# Substitutions in a minibinder against a bacterial VOC domain-containing protein

Target, a bacterial VOC domain-containing protein: MASQTHHALDYVEIPVTDFAAAKAFYGNAFGWTFNDYGPGPSYVGIQGDGGEVGGFRLTDEVTAGGPLVLLYSADLDASAQAVRDAGGTVTQGPYEFPGGRRFHFHDPAGNELGVWSAR

Starting minibinder: MKLLRVVVRPDPEDPTRWDAVFVWRDEEGNEIEGVPKGFKSSEDAVRRSEFFLEFIGEAGNVPIEVLN

Modelled complex:
């Protein structure tokens, strides 16, 4: 949720190589919706509760090794299938950890993210 | 392409939410809009608009109007 709390995690930028492909993947896999600011600059906003929670930044290539963003899911197996159906690649799991289960995936640009569920 | 102004106003389809309307002009003189949506307050919409203006190097150069 986008809030103005001092030093809270506020906004995540995801490097992508193709805005249309990124919007299609995250929209189809997880139901994300987006803001386009018009023609010109290479930026797309990610809508969340109460405003933008992140954005896509266009780049020529994605470098591995950044922070891992974990999404929450109420139904992890369905989420893994939705990722595959949208054109992503499940790279690890689903596997168990002390808080529940999780899997990792690559989006079309090559970013690694994860999804977790209490169950 | 040139950004002329930003208009922050209530979403006509959901008055609890706000739009930021970015009005651009193309080389033929036509106006084109980009409309970020879903802000819970006019203040949030203005702040995100100011962020975008700084991102594209136009901070202070493009007026932001707030309508009710």
């Amino acid at each position: 949720m986008a809030s103005q709390t001092h030093h809270a995690l506020d906004y995540v930028e995801i490097p992508v190589t193709d805005f249309a492909a990124a919007k299609a993947f995250y929209g189809n896999a997880f139901g994300w919706t987006f803001n386009d600011y018009g023609p010109g600059p290479s930026y797309v906003g990610i809508q969340g509760d109460g405003g933008e929670v992140g954005g896509f930044r266009l780049t020529d290539e994605v470098t591995a090794g950044g922070p891992l963003v974990l999404l929450y899911s109420a139904d992890l197996d369905a989420s893994a299938q939705a990722v595959r159906d949208a054109g992503g690649t499940v790279t690890q799991g689903p596997y168990e950890f002390p808080g529940g289960r999780r899997f990792h995936f690559h989006d079309p640009a090559g970013n690694e993210l994860g999804v977790w569920s209490a169950r | 392409m040139k950004l002329l102004r930003v208009v922050v106003r209530p979403d006509p389809e959901d008055p609890t939410r706000w739009d930021a309307v970015f009005v651009w002009r193309d080389e033929e003189g036509n106006e084109i809009e980009g409309v970020p949506k879903g802000f819970k307050s006019s203040e949030d919409a203005v702040r995100r608009s100011e962020f975008f203006l700084e991102f594209i190097g136009e901070a202070g150069n493009v007026p932001i109007e707030v309508l009710n």

Every structure here is computed, and every binding outcome is inferred from those models rather than measured.

## F52L

In the binder's helix, Phe52 rests against target Tyr37 and Pro41. Is F52L something I'd regret ordering, binding-wise?

Prediction: Not really; binding is about unchanged. Leucine keeps the contact with target Tyr37 and trades Pro41 for Tyr43, so a smaller hydrophobic side chain seems adequate here. The starting design remains the running best.

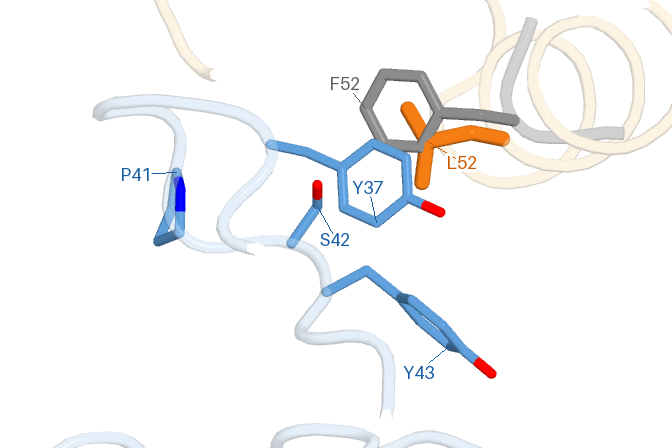
F52L near target Tyr37, Pro41 and Tyr43, with the old side chain gray, the new one orange and target residues blue. Throughout, dashed lines are the polar contacts of just the one model drawn; the description keeps to bonds found in a majority of the models.

## K37A

Binder Lys37, in a loop, hydrogen-bonds through its backbone to target Asn35. True or false: the K37A variant binds less tightly than the running best.

Prediction: True, far less tightly, and the model cannot place the binder reliably. Alanine could make the same backbone bond, so that contact does not explain the loss. Lysine stays.

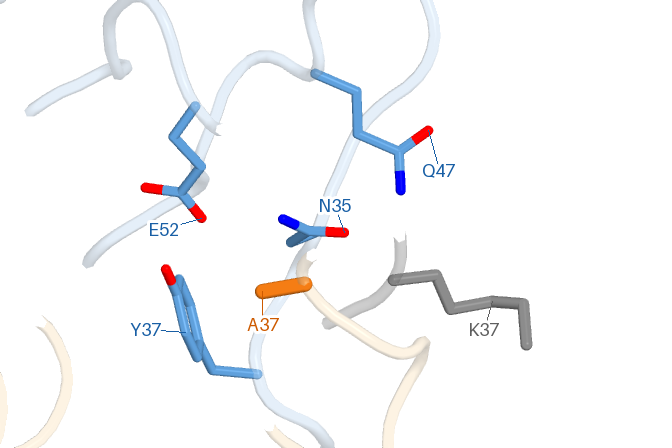
K37A with target Asn35, Tyr37, Gln47 and Glu52.

## R48Y

Arg48, in the binder's helix, forms a salt bridge with target Asp10 and leans on Tyr11. What is the verdict on R48Y: tighter, looser or the same binding?

Prediction: Much looser, with no dependable bound arrangement. A broad, rigid ring may fit poorly where a flexible polar chain lay. The substitution is dropped.

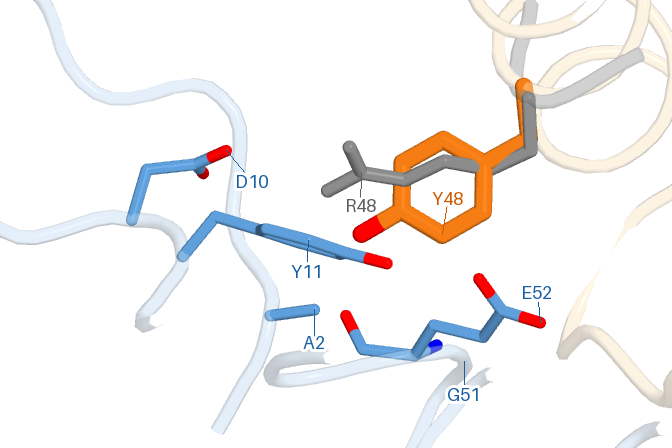
R48Y laid onto the earlier design's pose, with target Asp10, Tyr11 and Glu52.

## R48Q

The same binder arginine, which touches target Asp10 and Tyr11, now becomes glutamine. Is there any binding benefit from R48Q?

Prediction: No real benefit, no real harm. Gln48 hydrogen-bonds to target Tyr37, Glu52 and the backbone of Met1, while binder Phe39 loses touch with target Glu52. The new bonds may compensate for the salt bridge, which suggests tyrosine's trouble went beyond the missing charge. Arginine is retained.

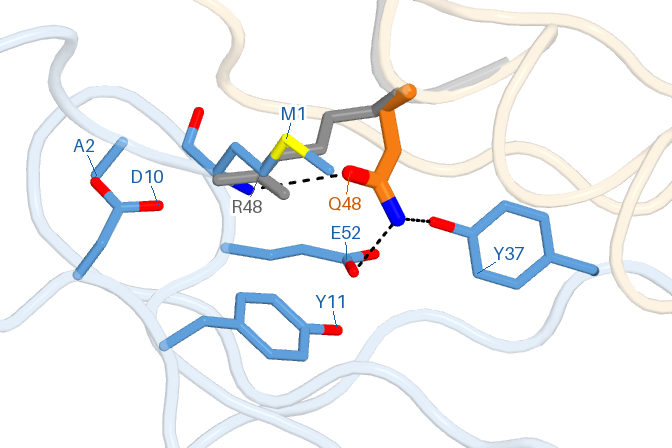
R48Q with target Met1, Asp10, Tyr11, Tyr37 and Glu52.

## D44E and F52Y

In the binder's helix, Asp44 only grazes target Gln4, Gly50 and Gly51, while Phe52 meets target Tyr37 and Pro41. Is the variant with D44E and F52Y worse at binding than the running best?

Prediction: No, it's better. Glu44 reaches target Gly51 and hydrogen-bonds to the backbone of Glu52. Binder Tyr52 lies against target Tyr37 and Tyr43 and bonds to the Pro41 backbone. Extra reach and an added hydroxyl could each help, but their effects cannot be separated. Both substitutions carry forward.

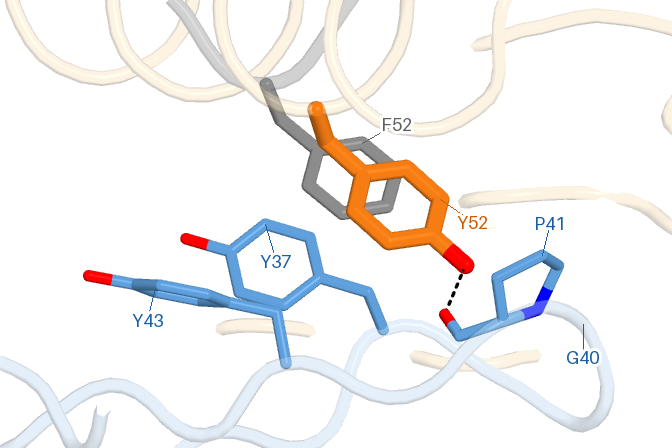
F52Y with target Tyr37, Gly40, Pro41 and Tyr43.

## F22L

Phe22, on the binder's second strand, sits against target Tyr37. Would I regret ordering F22L, as far as binding goes?

Prediction: Probably; binding gets much worse, and no trustworthy complex emerges. With the present neighbors, the ring may be needed to support target Tyr37 or the binder's own core, though one contact cannot settle this. Phenylalanine stays for now.

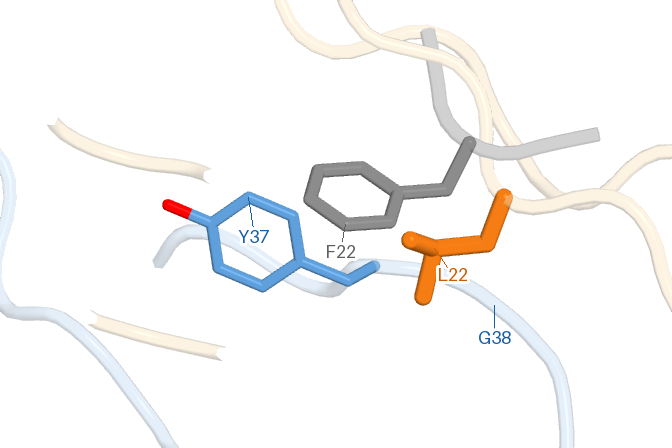
F22L with target Tyr37 and Gly38.

## M1I and I56F

Binder Met1, at the chain's start, touches target Pro39, and binder Ile56, in the helix, touches target Pro41. True or false: the variant with M1I and I56F binds less tightly than the running best.

Prediction: False; binding is roughly equal. Ile1 still meets target Pro39, and Phe56 spans target Pro41 and Tyr43. Elsewhere, binder Arg17 exchanges bonds to the target backbone for a salt bridge with Asp49, and binder Glu44 loses target Gly51. Gains and losses may cancel, and neither substitution is kept.

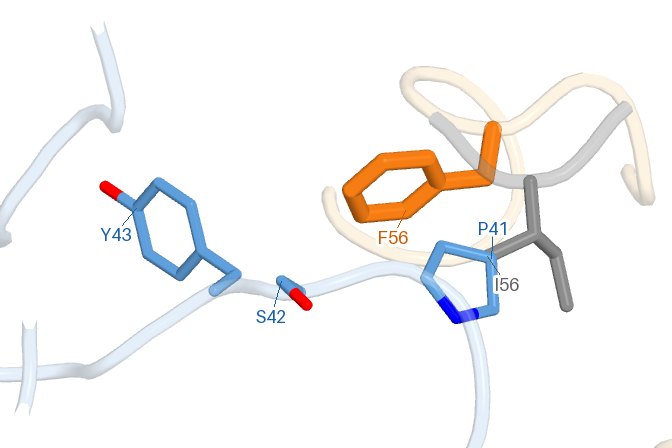
I56F with target Pro41, Ser42 and Tyr43.

## K37I and E44H

Binder Lys37 has its backbone bond to target Asn35, while binder Glu44 contacts target Gly51 and the Glu52 backbone. Do K37I and E44H give tighter, looser or the same binding?

Prediction: Far looser, and the binder's placement becomes uncertain. Given the alanine result, losing Lys37 might be enough, so histidine cannot be judged separately. Both are discarded.

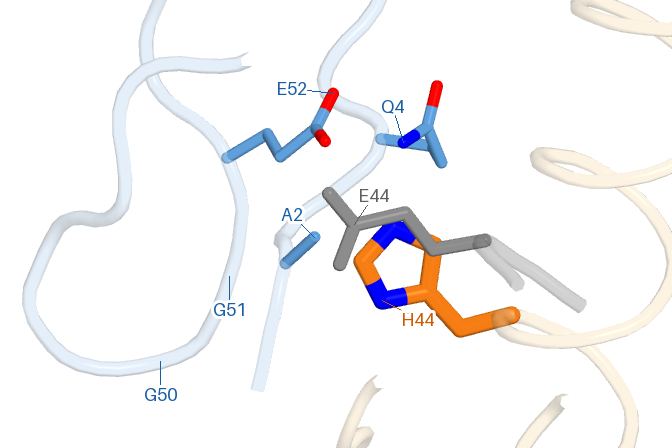
E44H with target Gln4, Gly50, Gly51 and Glu52.

## E44Q

Binder Glu44 lies against target Gly51 and hydrogen-bonds to the backbone of Glu52. Any binding benefit from E44Q?

Prediction: Yes, a benefit is expected. Gln44 keeps both contacts and adds a bond to the target Gly50 backbone. Binder Arg48 also gains a salt bridge to target Asp10 and contacts with Glu52. An amide can donate hydrogen bonds as well as accept them, and removing a negative charge probably suits this acidic patch. This variant becomes the running best.

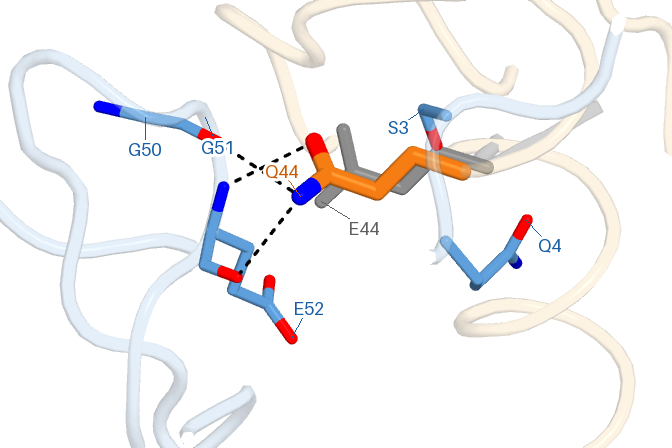
E44Q with target Gly50, Gly51 and Glu52.

## G34Y

Gly34, on the binder's third strand, only brushes target Asp36, Tyr37 and Gly38. Does the G34Y variant bind worse than the running best?

Prediction: No, it binds better. Tyr34 covers the target loop from Asp36 through Pro39, plausibly filling space that glycine left empty. That seems to outweigh the contacts lost by binder Trp24, Ile32 and Tyr52 with target Gly40, Pro39 and Pro41, respectively. G34Y carries forward.

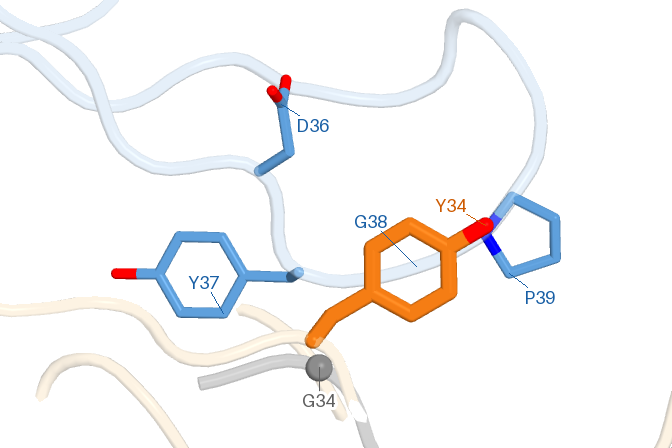
G34Y with target Asp36, Tyr37, Gly38 and Pro39.

## F22T, E43D and R47A

Binder Phe22 touches target Tyr37. In the binder's helix, Glu43 skims target Ala2 and Ser3, and Arg47 hydrogen-bonds to target Gln4. Is the combination of F22T, E43D and R47A an order I'd regret?

Prediction: Probably; binding weakens. Thr22 still touches target Tyr37 and adds a bond to its backbone, but Asp43 only grazes target Met1, and Ala47 has no lasting partner. The smaller side chain at 22 or the lost arginine bond could be responsible. None of the three is kept.

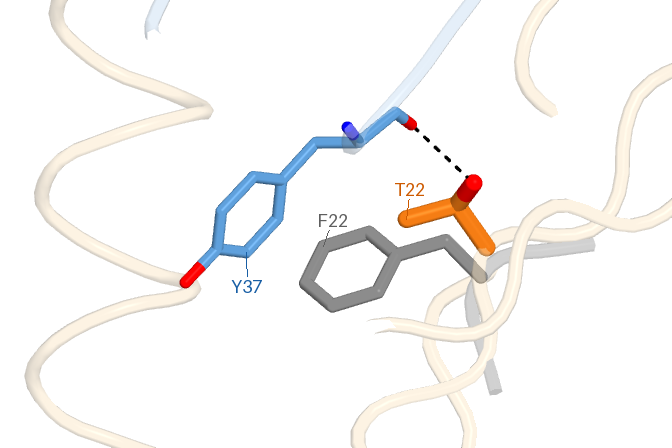
F22T with target Tyr37.

## G38F and F39I

In a binder loop, Gly38 makes faint contact with target Gly51 and Glu52, and Phe39 rests on target Glu52. True or false: G38F with F39I binds less tightly than the running best.

Prediction: True, by a wide margin. Phe38 reaches target Gln47, but Ile39 makes no steady contact, and binder Gln44 loses its hold on target Gly50 through Glu52. Added bulk or a reshaped loop may push this region apart. The pair is set aside.

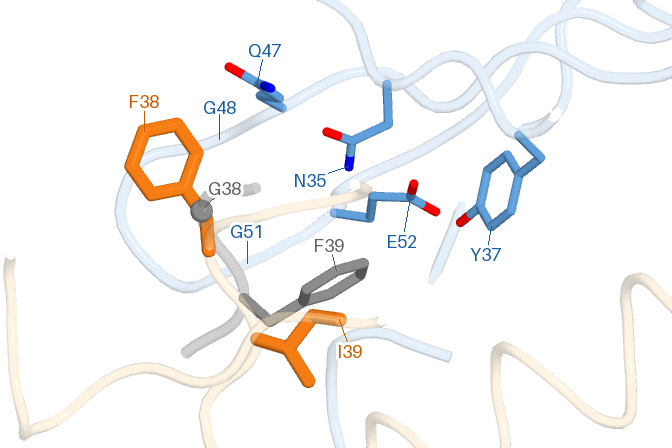
G38F and F39I with target Gln47, Gly51 and Glu52.

## F22L, F51K and Y52F

Binder Phe22 meets target Tyr37. Along the binder's helix, Phe51 touches target Tyr43, and Tyr52 touches both of those tyrosines. What is the verdict on F22L, F51K and Y52F together: tighter, looser or the same?

Prediction: Tighter. Lys51 lies along target Tyr11, forms a salt bridge with Glu13 and hydrogen-bonds to Tyr43, while binder Leu22 and Phe52 preserve their positions' contacts. Lysine's long chain and charged tip look well matched to this aromatic and acidic site, though no variant isolates its effect. F22L was very costly alone in an earlier design, so its effect apparently depends on context. All three carry forward.

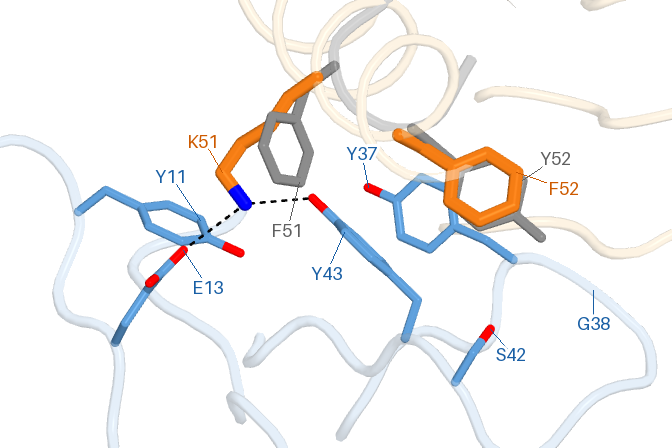
Y52F and F51K with target Tyr11, Glu13, Tyr37 and Tyr43.

## F52G

Binder Phe52 sits against target Tyr37 and Tyr43. Does F52G bring any binding benefit?

Prediction: None; it's a liability. Gly52 scarcely reaches target Tyr37, and binder Lys51 loses target Tyr11. Leucine, phenylalanine and tyrosine all supply hydrophobic bulk here, whereas glycine probably leaves a gap and may loosen the helix. Phenylalanine stays.

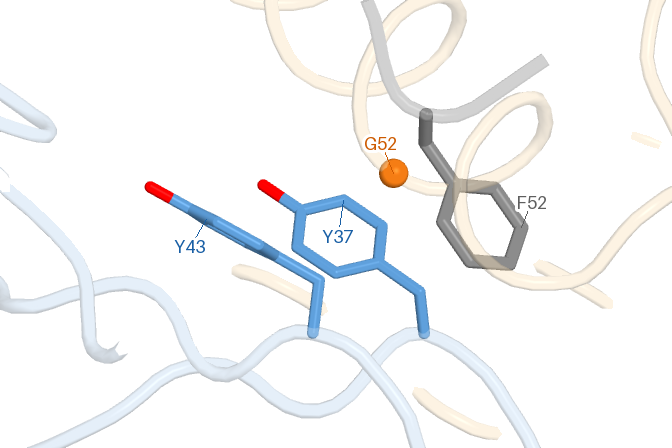
F52G with target Tyr37 and Tyr43.

## K40L, K51I and F52M

Binder Lys40, in a loop, touches target Gly50 and bonds to the Ser3 backbone. Binder Lys51 engages target Tyr11, Glu13 and Tyr43, and binder Phe52 meets target Tyr37 and Tyr43. Is the variant with K40L, K51I and F52M worse at binding than the running best?

Prediction: Yes, far worse. Leu40 retains only target Gly50, Met52 retains only target Tyr37, and Ile51 has no consistent contact. Binder Gln44 and Arg48 also lose bonds to the target backbone. Removing two positive charges opposite an acidic surface is a plausible cause, but the blame cannot be divided. The running best stands.

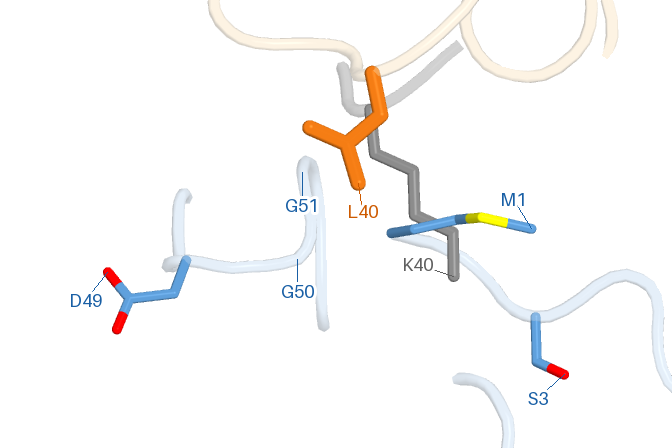
K40L with target Ser3, Asp49 and Gly50.

## K37M

Binder Lys37 still bonds through its backbone to target Asn35. Would I regret ordering K37M for binding?

Prediction: Probably; binding gets much worse, and the model finds no convincing way to seat the binder. Methionine offers similar length without the charge. Since alanine fared similarly, as did the variant containing isoleucine, the positive charge may matter, although the modelled contacts do not show how. Lysine stays.

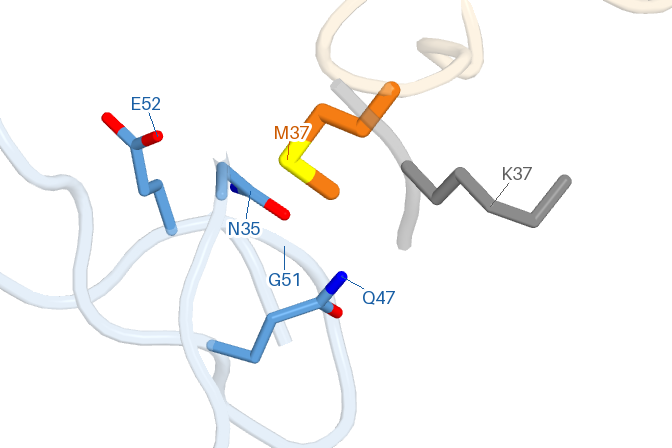
K37M with target Asn35, Gln47, Gly51 and Glu52.

## The overall best and what the target wants

The overall best is the variant made by F22L, F51K and Y52F. It differs from the start by F22L, G34Y, D44Q and F51K, with position 52 back at phenylalanine. Its interface is modelled with confidence, and its predicted binding is far better than the starting design's.

Final minibinder: MKLLRVVVRPDPEDPTRWDAVLVWRDEEGNEIEYVPKGFKSSEQAVRRSEKFLEFIGEAGNVPIEVLN

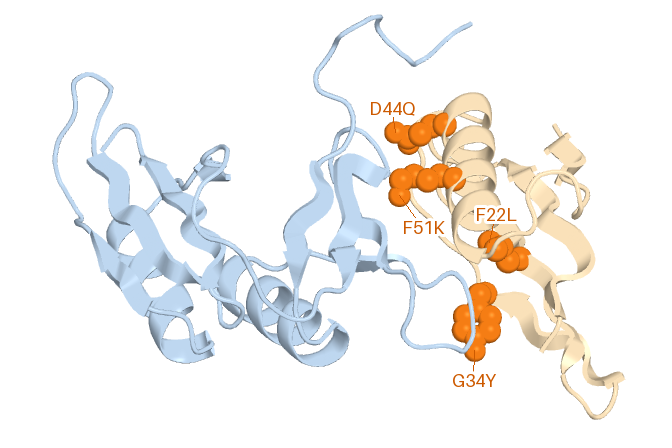
The final complex, with the target pale blue, the binder pale orange and side chains that differ from the start as orange spheres.

The predictions favor hydrophobic cover over the target loop from Asp36 to Tyr43. Tyrosine at binder position 34 shares this job with Trp24, Phe55 and a sizable side chain at 52, where aromatics and leucine are tolerated. Position 22 also faces target Tyr37, but leucine there is favored only in combination with other changes.

Around target Asp10, Glu13 and Glu52, the predictions favor flexible polar or positive side chains. These are glutamine at binder position 44 for bonds to the target backbone, arginine at 48 (where glutamine was comparable) and, on the evidence of combined substitutions, lysine at 51.

They also favor keeping binder Lys37 and, less certainly, Gly38, Phe39 and Lys40. The changes to avoid are nonpolar replacements at 37, tyrosine at 48, glycine at 52 and combinations that strip positive charge from the face that meets the target.